Engineer: The target is a bacterial BrnT family toxin, with this sequence: MYFEWDEKKNKTNIKKHGISFEEACQIFTDPHLLLIPDPCDSEERWNAIGFVETILFVVYTERNDGTLRIISARKANKEEINGYKNNDFRRN

The starting nanobody is: EVQLVESGGGLVQPGRSLTLSCAASGFTISYYSMGWYRQAPGKQRELVAAILGSITRYADSVKGRFTISRDNAKNSIYLQMNSLRPEDTALYYCAAIQYRRGRREYWGQGTQVTVSS

Computed backbone of the complex, before any changes:
Amino acid sequence: MYFEWDEKKNKTNIKKHGISFEEACQIFTDPHLLLIPDPCDSEERWNAIGFVETILFVVYTERNDGTLRIISARKANKEEINGYKNNDFRRN
Amino acid sequence: EVQLVESGGGLVQPGRSLTLSCAASGFTISYYSMGWYRQAPGKQRELVAAILGSITRYADSVKGRFTISRDNAKNSIYLQMNSLRPEDTALYYCAAIQYRRGRREYWGQGTQVTVSS
């Protein structure tokens, strides 16, 4: 494991995007998960694009103890879906 | 040195069971997405099962027959394979994937499972 998040942000994310952080965590067992560094320089963030029931875009950071902190989650847009489908992590 | 060592493969008749084990050394598995992958001759390697904390994922072809488990104290994962079929014949690999500071993957050498009469 392991995951953590701000529960107020989780509730806001469900209202805004219809996706809970509990659901979002499942992408980290997707063998085709695509990682993209977040362009935000003020915080070490990663963007993860992965499949649960649909392709999701999940923003996370990592804690010093290895815990992944989920910041936001939404459905991937068309360009993100295309990037995900053109990526083949199985060979790495 | 990081190592993943698979064991428990073999030749079995259809309908029987096997348990695969993967022992990790050089790192602690609790921070990794651990998984079993398989590759049959002439086919691409595919995910069989993955575990990360309490989250599990299974290939559709093995759901209800295979169970992945984790033992953090032994730094090991297991794959219980029930109701084996000839199409489960493959080289089975253990893999560890970490999403800290990008992506880092470690792979075992594989253990052969052959299901035949």
């Amino acid at each position: 494991m392991y995951f953590e998040w701000d529960e107020k942000k989780n509730k806001t994310n469900i209202k805004k995007h219809g996706i809970s952080f509990e659901e979002a965590c499942q992408i980290f067992t997707d063998p085709h998960l695509l990682l993209i560094p977040d362009p935000c320089d003020s915080e070490e963030r990663w963007n993860a694009i992965g499949f649960v029931e649909t392709i999701l875009f999940v923003v996370y950071t990592e804690r010093n103890d290895g815990t992944l902190r989920i910041i936001s989650a939404r459905k991937a847009n068309k360009e993100e879906i295309n990037g995900y489908k053109n990526n083949d992590f199985r060979r790495n | 040195e990081v190592q993943l060592v698979e064991s428990g493969g073999g030749l079995v008749q259809p309908g029987r069971s096997l348990t695969l084990s993967c022992a990790a050394s050089g790192f602690t598995i609790s921070y990794y997405s651990m998984g079993w992958y398989r590759q049959a001759p002439g086919k691409q390697r595919e995910l069989v099962a993955a575990i990360l904390g309490s989250i599990t994922r299974y290939a559709d072809s093995v759901k209800g027959r295979f169970t992945i488990s984790r033992d953090n104290a032994k730094n090991s994962i297991y794959l219980q394979m029930n109701s084996l079929r000839p199409e489960d014949t493959a080289l089975y690999y253990c893999a560890a994937i970490q999403y800290r500071r990008g992506r880092r993957e470690y792979w075992g050498q594989g253990t052969q499972v052959t299901v035949s009469s």

Analyst: Nothing here is measured; all structures and effects on binding are a model's predictions.

Engineer: Numbering each chain sequentially, the first round is R57Y, in the binder's CDR2. What happens?

Analyst: Arg57 hydrogen-bonds to the backbone of target Gln26, Thr29 and Phe51 and to the Thr29 side chain, while resting against Thr29 and Asp30. With tyrosine, the design ranks far worse. No reliable pose emerges, probably because a phenol cannot reproduce arginine's spread of hydrogen-bond donors.

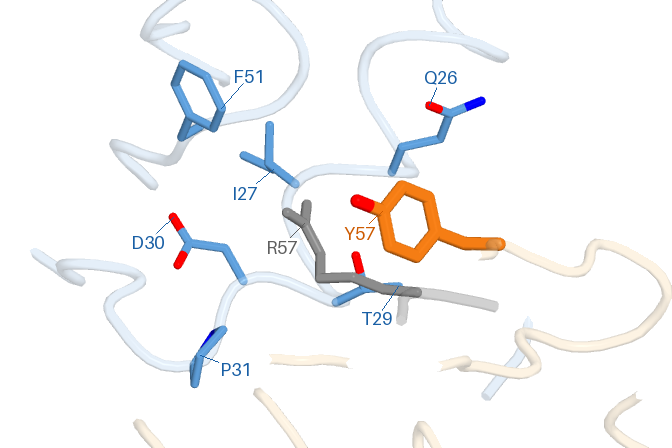
R57Y, with the old side chain gray, the new one orange, and target residues including Gln26, Thr29 and Phe51 blue. Only one of the repeated predictions is pictured each time, with dashes for its possible hydrogen bonds; the discussion ignores those that don't recur across predictions.

Engineer: What about R103Y, in CDR3?

Analyst: Arg103 bonds to the backbone of target Pro31 and Leu33 and leans on Phe89. The substitution is predicted to be strongly deleterious. The complex becomes uncertain, which suggests that tyrosine cannot supply arginine's flexible reach or charge.

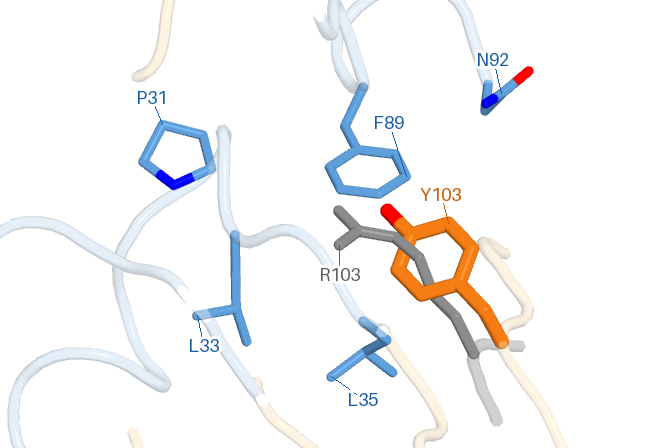
R103Y laid onto the earlier pose, near target Pro31, Leu33 and Phe89.

Engineer: And R57H?

Analyst: This replaces the arginine bridging target Gln26, Thr29 and Phe51, and computed binding goes down sharply. The binder cannot be placed with confidence. Histidine is likely too short to span those backbone groups, and it is mostly uncharged.

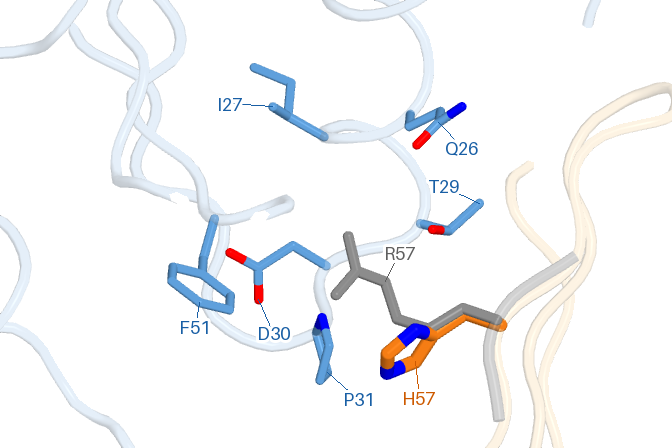
R57H among target Gln26, Thr29, Asp30 and Phe51.

Engineer: How does R57K compare with the parent sequence?

Analyst: Lysine keeps the positive charge where arginine bonds around target Thr29. It ranks worse, though the drop is smaller than with tyrosine or histidine. Again there is no dependable pose. Charge may help, but the network seems to need arginine's flat guanidinium group.

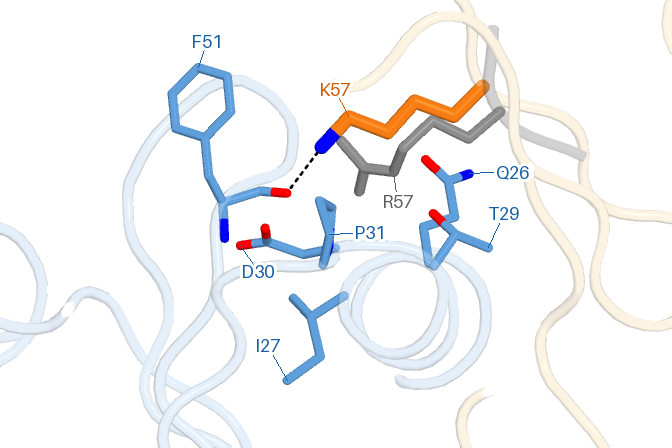
R57K beside target Gln26, Thr29 and Asp30.

Engineer: What does E105N do in CDR3?

Analyst: Glu105 only grazes target Phe89. The substitution is predicted to be neutral, so the parent sequence stays. Asparagine finds no lasting contact, and the modelled pose differs. This side chain probably contributes little.

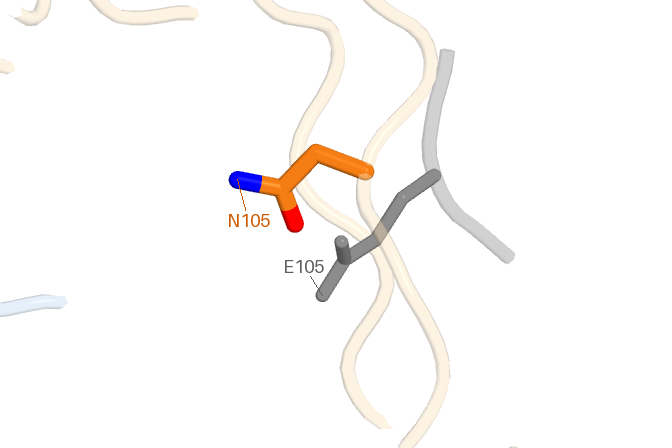
E105N, with the old binder laid onto the new pose and no target residue close enough to draw.

Engineer: How does S33T fare, in CDR1?

Analyst: Ser33 hydrogen-bonds to the backbone of target Phe28. Threonine ranks better and enters the parent sequence. It keeps that bond and also touches target Thr29, so the added methyl plausibly improves the fit. Elsewhere, binder Ala50 loses contact with Thr29, and binder Arg100 loses its salt bridge to target Glu62.

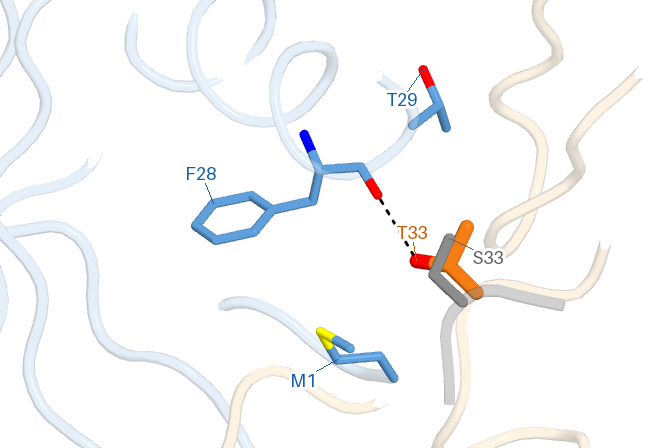
S33T with target Met1, Phe28 and Thr29.

Engineer: What about Y31R, in the same loop?

Analyst: In the current parent sequence, Tyr31 just brushes target Met1, Tyr2 and Asp65. Computed binding goes up, and the substitution is carried forward. Arg31 hydrogen-bonds to the Asp65 backbone; a long, positive donor may suit the surroundings of this acidic loop residue.

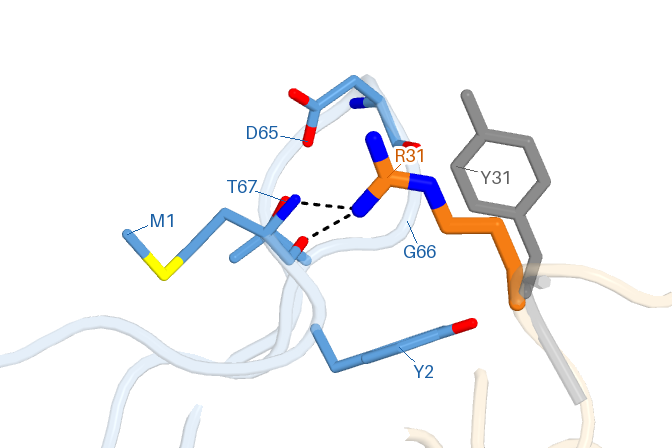
Y31R near target Met1, Tyr2 and Asp65.

Engineer: And G53N, in CDR2?

Analyst: Gly53 hardly reaches target Tyr2. The variant is a far better predicted binder and becomes the parent sequence. Asn53 hydrogen-bonds to the backbone of target Met1. Binder Ser30 and Leu52 shift their contacts from Tyr2 to Met1, and Leu52 also meets target Thr29, although binder Tyr99 loses its backbone bond to target Tyr60. Asparagine appears to secure the target's N-terminus against CDR1 and CDR2.

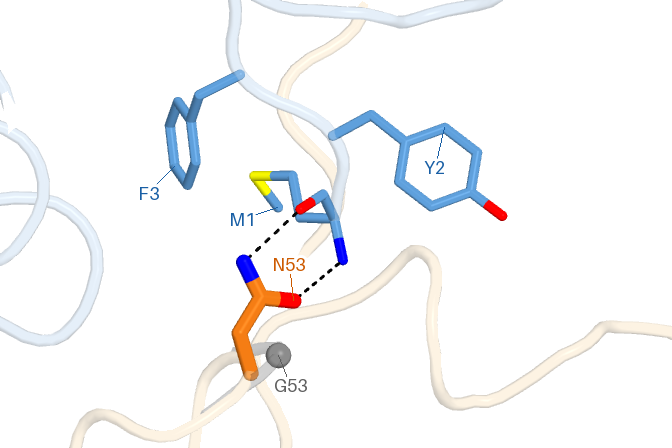
G53N beside target Met1, Tyr2 and Phe3.

Engineer: What follows from T33N?

Analyst: Thr33 bonds to the backbone of target Phe28 and sits against Thr29. The change is computed to be unfavorable. Asparagine retains the bond but gives up the Thr29 contact, and binder Tyr37 parts from target Pro31. Hydrogen bonding seems to be only part of this position's job.

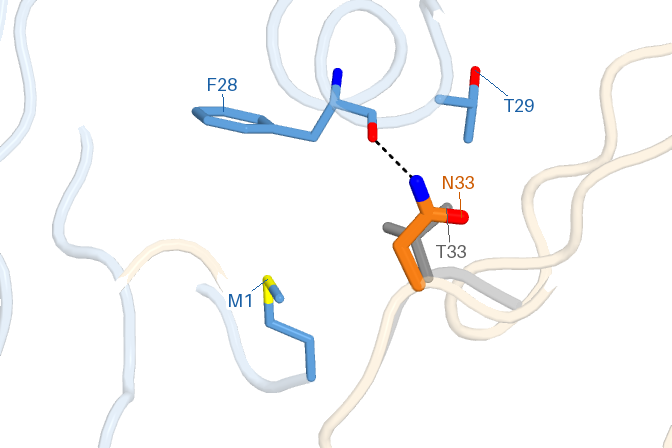
T33N next to target Phe28 and Thr29.

Engineer: How does the round with N53V go?

Analyst: It replaces the amide that bonds to the backbone of target Met1, and it ranks far worse. Valine lies against target Tyr2 instead. Binder Leu52 loses target Thr29, and binder Tyr99 loses its bond to target Phe28. The likely cause is that valine's side chain cannot hydrogen-bond.

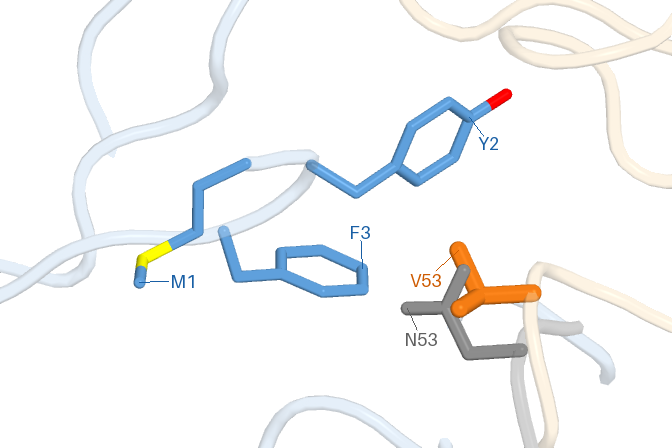
N53V with target Met1, Tyr2 and Phe3.

Engineer: What does R57S do to this parent sequence?

Analyst: Arg57 still links the backbone of target Gln26, Thr29 and Phe51. Serine makes a much poorer predicted binder, with no trustworthy pose. Its hydroxyl is presumably too close to the main chain to reach those partners, and the substitutions adopted elsewhere do not compensate.

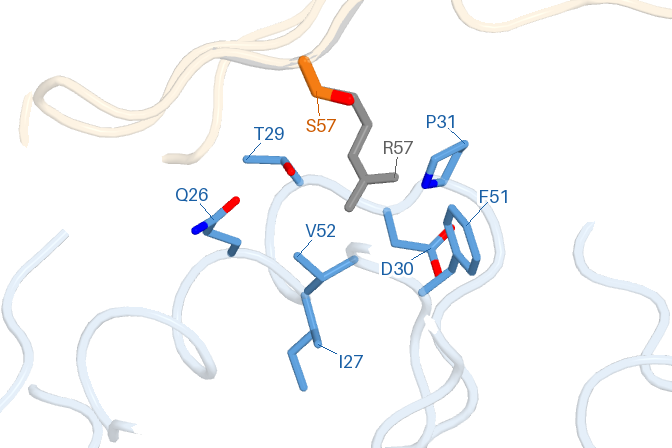
R57S laid onto the earlier pose, near target Gln26, Thr29 and Phe51.

Engineer: And N53H?

Analyst: A polar ring takes the place of the amide bonded to target Met1. Computed binding goes down steeply. Histidine holds no stable contact, and binder Ser30 and Leu52 both let go of Met1. Polarity alone appears insufficient without asparagine's geometry.

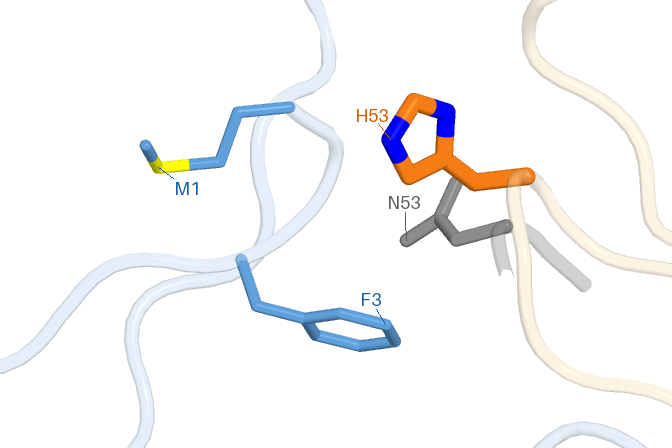
N53H near target Met1 and Phe3.

Engineer: What happens with R31Y, now that the binder has Asn53?

Analyst: Here Arg31 lies along target Tyr2 and bonds to the Asp65 backbone. The reversion is predicted to be strongly deleterious. Tyrosine keeps the Tyr2 contact but lacks the bond, which points to the link with Asp65 as arginine's advantage.

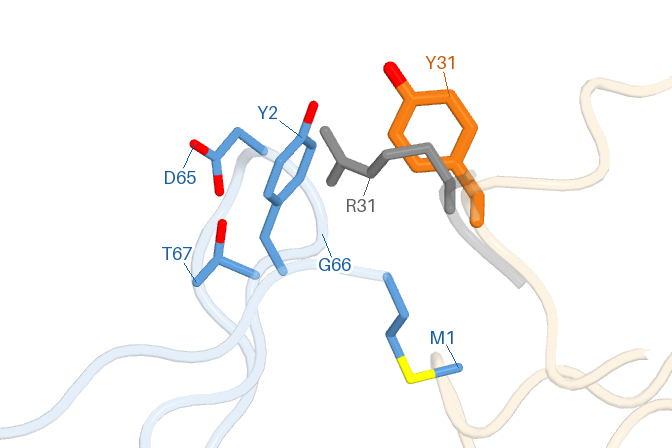
R31Y with target Tyr2, Asp65 and Gly66.

Engineer: What about G102Y, in CDR3?

Analyst: Gly102 makes only faint contact with target Leu35, Trp46 and Glu62. Tyrosine ranks far worse. The ring finds no steady partner, while binder Tyr99 loses its contacts with target Met1 and Leu68 and its bond to Phe28. Binder Arg100 regains its Glu62 salt bridge without rescuing the design. Glycine may permit a loop shape that seats Tyr99.

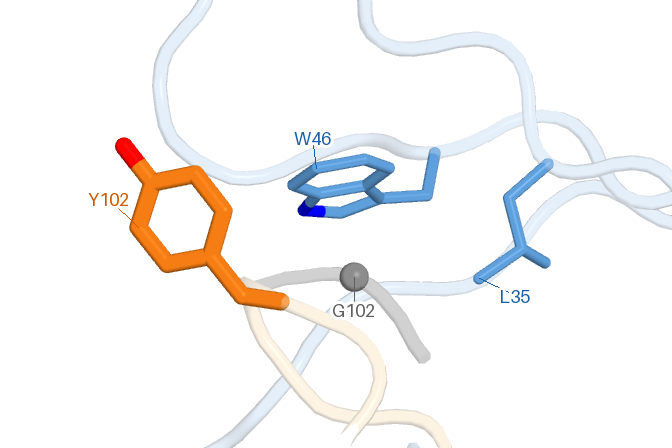
G102Y beside target Leu35 and Trp46.

Engineer: How does R100P fare in that loop?

Analyst: Arg100 hydrogen-bonds to the backbone of target Asn64. Proline is computed to be unfavorable. It merely skims target Glu62, and either the missing bond or a more constrained backbone could account for the cost.

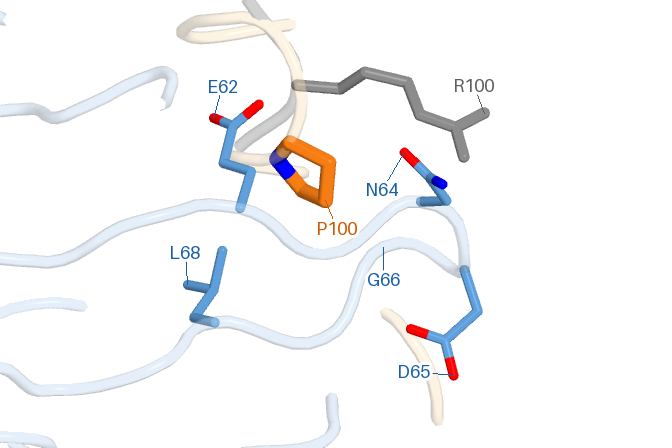
R100P near target Glu62, Asn64 and Asp65.

Engineer: And N53Y?

Analyst: The asparagine bonded to target Met1 gives way to a large aromatic residue. The result is a far poorer predicted binder. Tyr53 rests on target Tyr2, and binder Ser30 and Leu52 lose Met1. Packing against Tyr2 apparently cannot replace a hold on the terminal backbone.

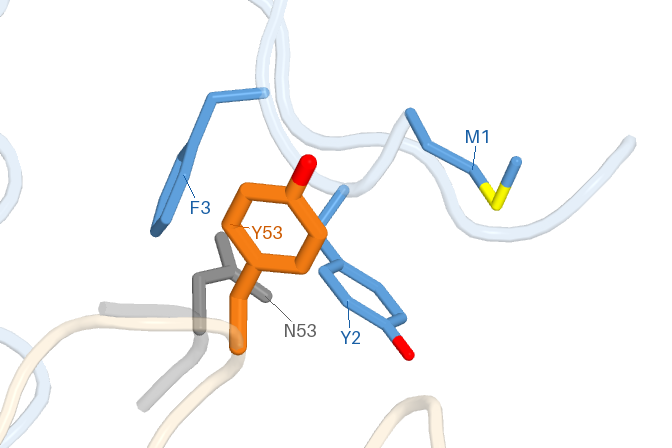
N53Y alongside target Met1, Tyr2 and Phe3.

Engineer: What does R103N do?

Analyst: In this parent sequence, Arg103 simply rests against target Pro31. Computed binding goes down a long way. Asparagine scarcely reaches target Leu35, and binder Tyr99 loses target Leu68. As with R103Y, length or charge may matter, but these modest contact changes do not fully explain so large a drop.

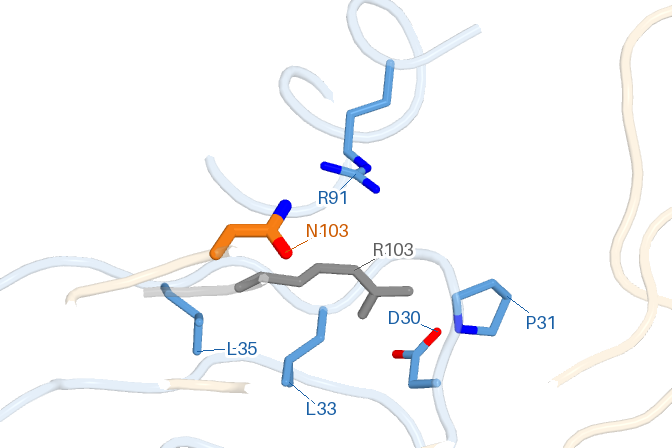
R103N among target Pro31, Leu33 and Leu35.

Engineer: What comes of N53S?

Analyst: A small hydroxyl replaces the amide that engages the backbone of target Met1. This is computed to be highly unfavorable. Serine touches target Tyr2, while binder Ser30 and Leu52 again lose Met1. It is probably too short to make asparagine's bond.

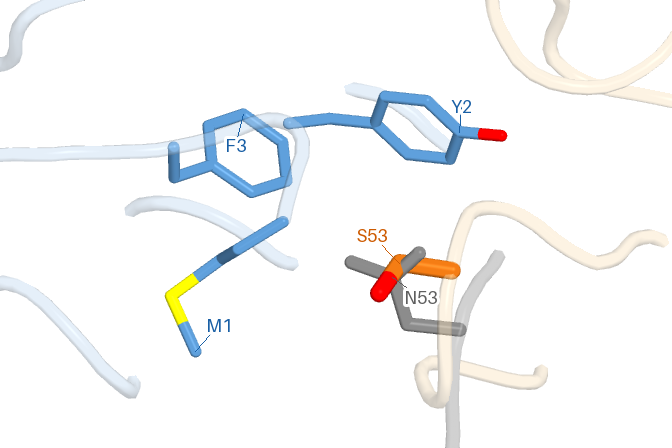
N53S next to target Met1, Tyr2 and Phe3.

Engineer: And T33S?

Analyst: Thr33 combines a bond to the backbone of target Phe28 with packing against Thr29. Serine ranks worse, so threonine stays. The bond survives but the packing goes, which supports the idea that the methyl group gives threonine its edge over both serine and asparagine.

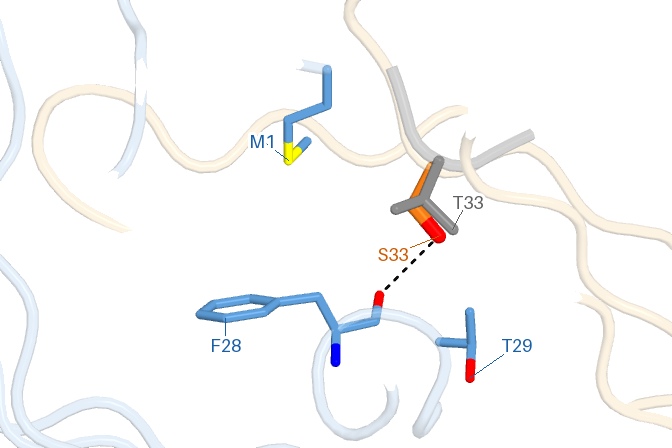
T33S with target Met1, Phe28 and Thr29.

Engineer: Which design ranks best overall?

Analyst: The one carrying Y31R+S33T+G53N, which ranks far better than the start and has a confidently predicted interface: EVQLVESGGGLVQPGRSLTLSCAASGFTISRYTMGWYRQAPGKQRELVAAILNSITRYADSVKGRFTISRDNAKNSIYLQMNSLRPEDTALYYCAAIQYRRGRREYWGQGTQVTVSS

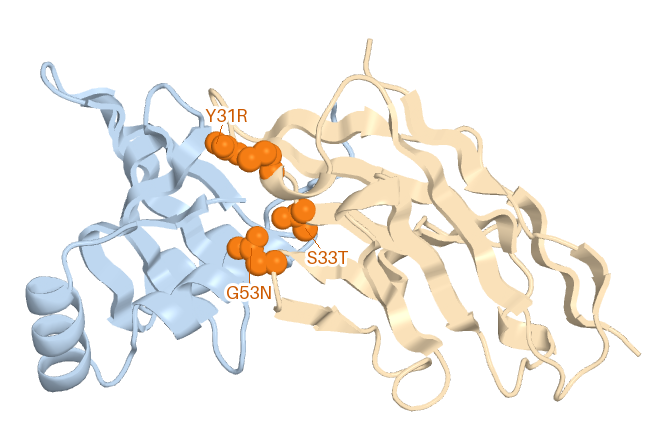
The whole final complex, with the target pale blue, the binder pale orange and the side chains of Y31R+S33T+G53N as orange spheres.

Engineer: So what does this target want from a binder?

Analyst: The predictions favor side chains with the reach and shape to hydrogen-bond to its exposed backbone. On the binder, that means Arg57 for target Gln26, Thr29 and Phe51, Asn53 for target Met1, Arg31 for target Asp65, and Arg100 for target Asn64. Binder Thr33 pairs a bond to target Phe28 with a little packing against Thr29.

Nonpolar contacts surround these bonds. Binder Leu52 and Ile55 cover the region around target Phe28 and Thr29, binder Tyr99 sits among target Phe28, Leu33, Leu35 and Leu68, and framework Tyr37 and Leu47 meet target Pro31. None of these binder residues is varied, so their importance is inferred from the modelled structure. In CDR3, the predictions also favor keeping Gly102 and Arg103, while position 105 tolerates asparagine.

They argue against putting aromatic rings at binder positions 31, 53, 57, 102 and 103, and against assuming that similar chemistry is enough: lysine for Arg57 and serine for Asn53 or Thr33 all lower computed binding.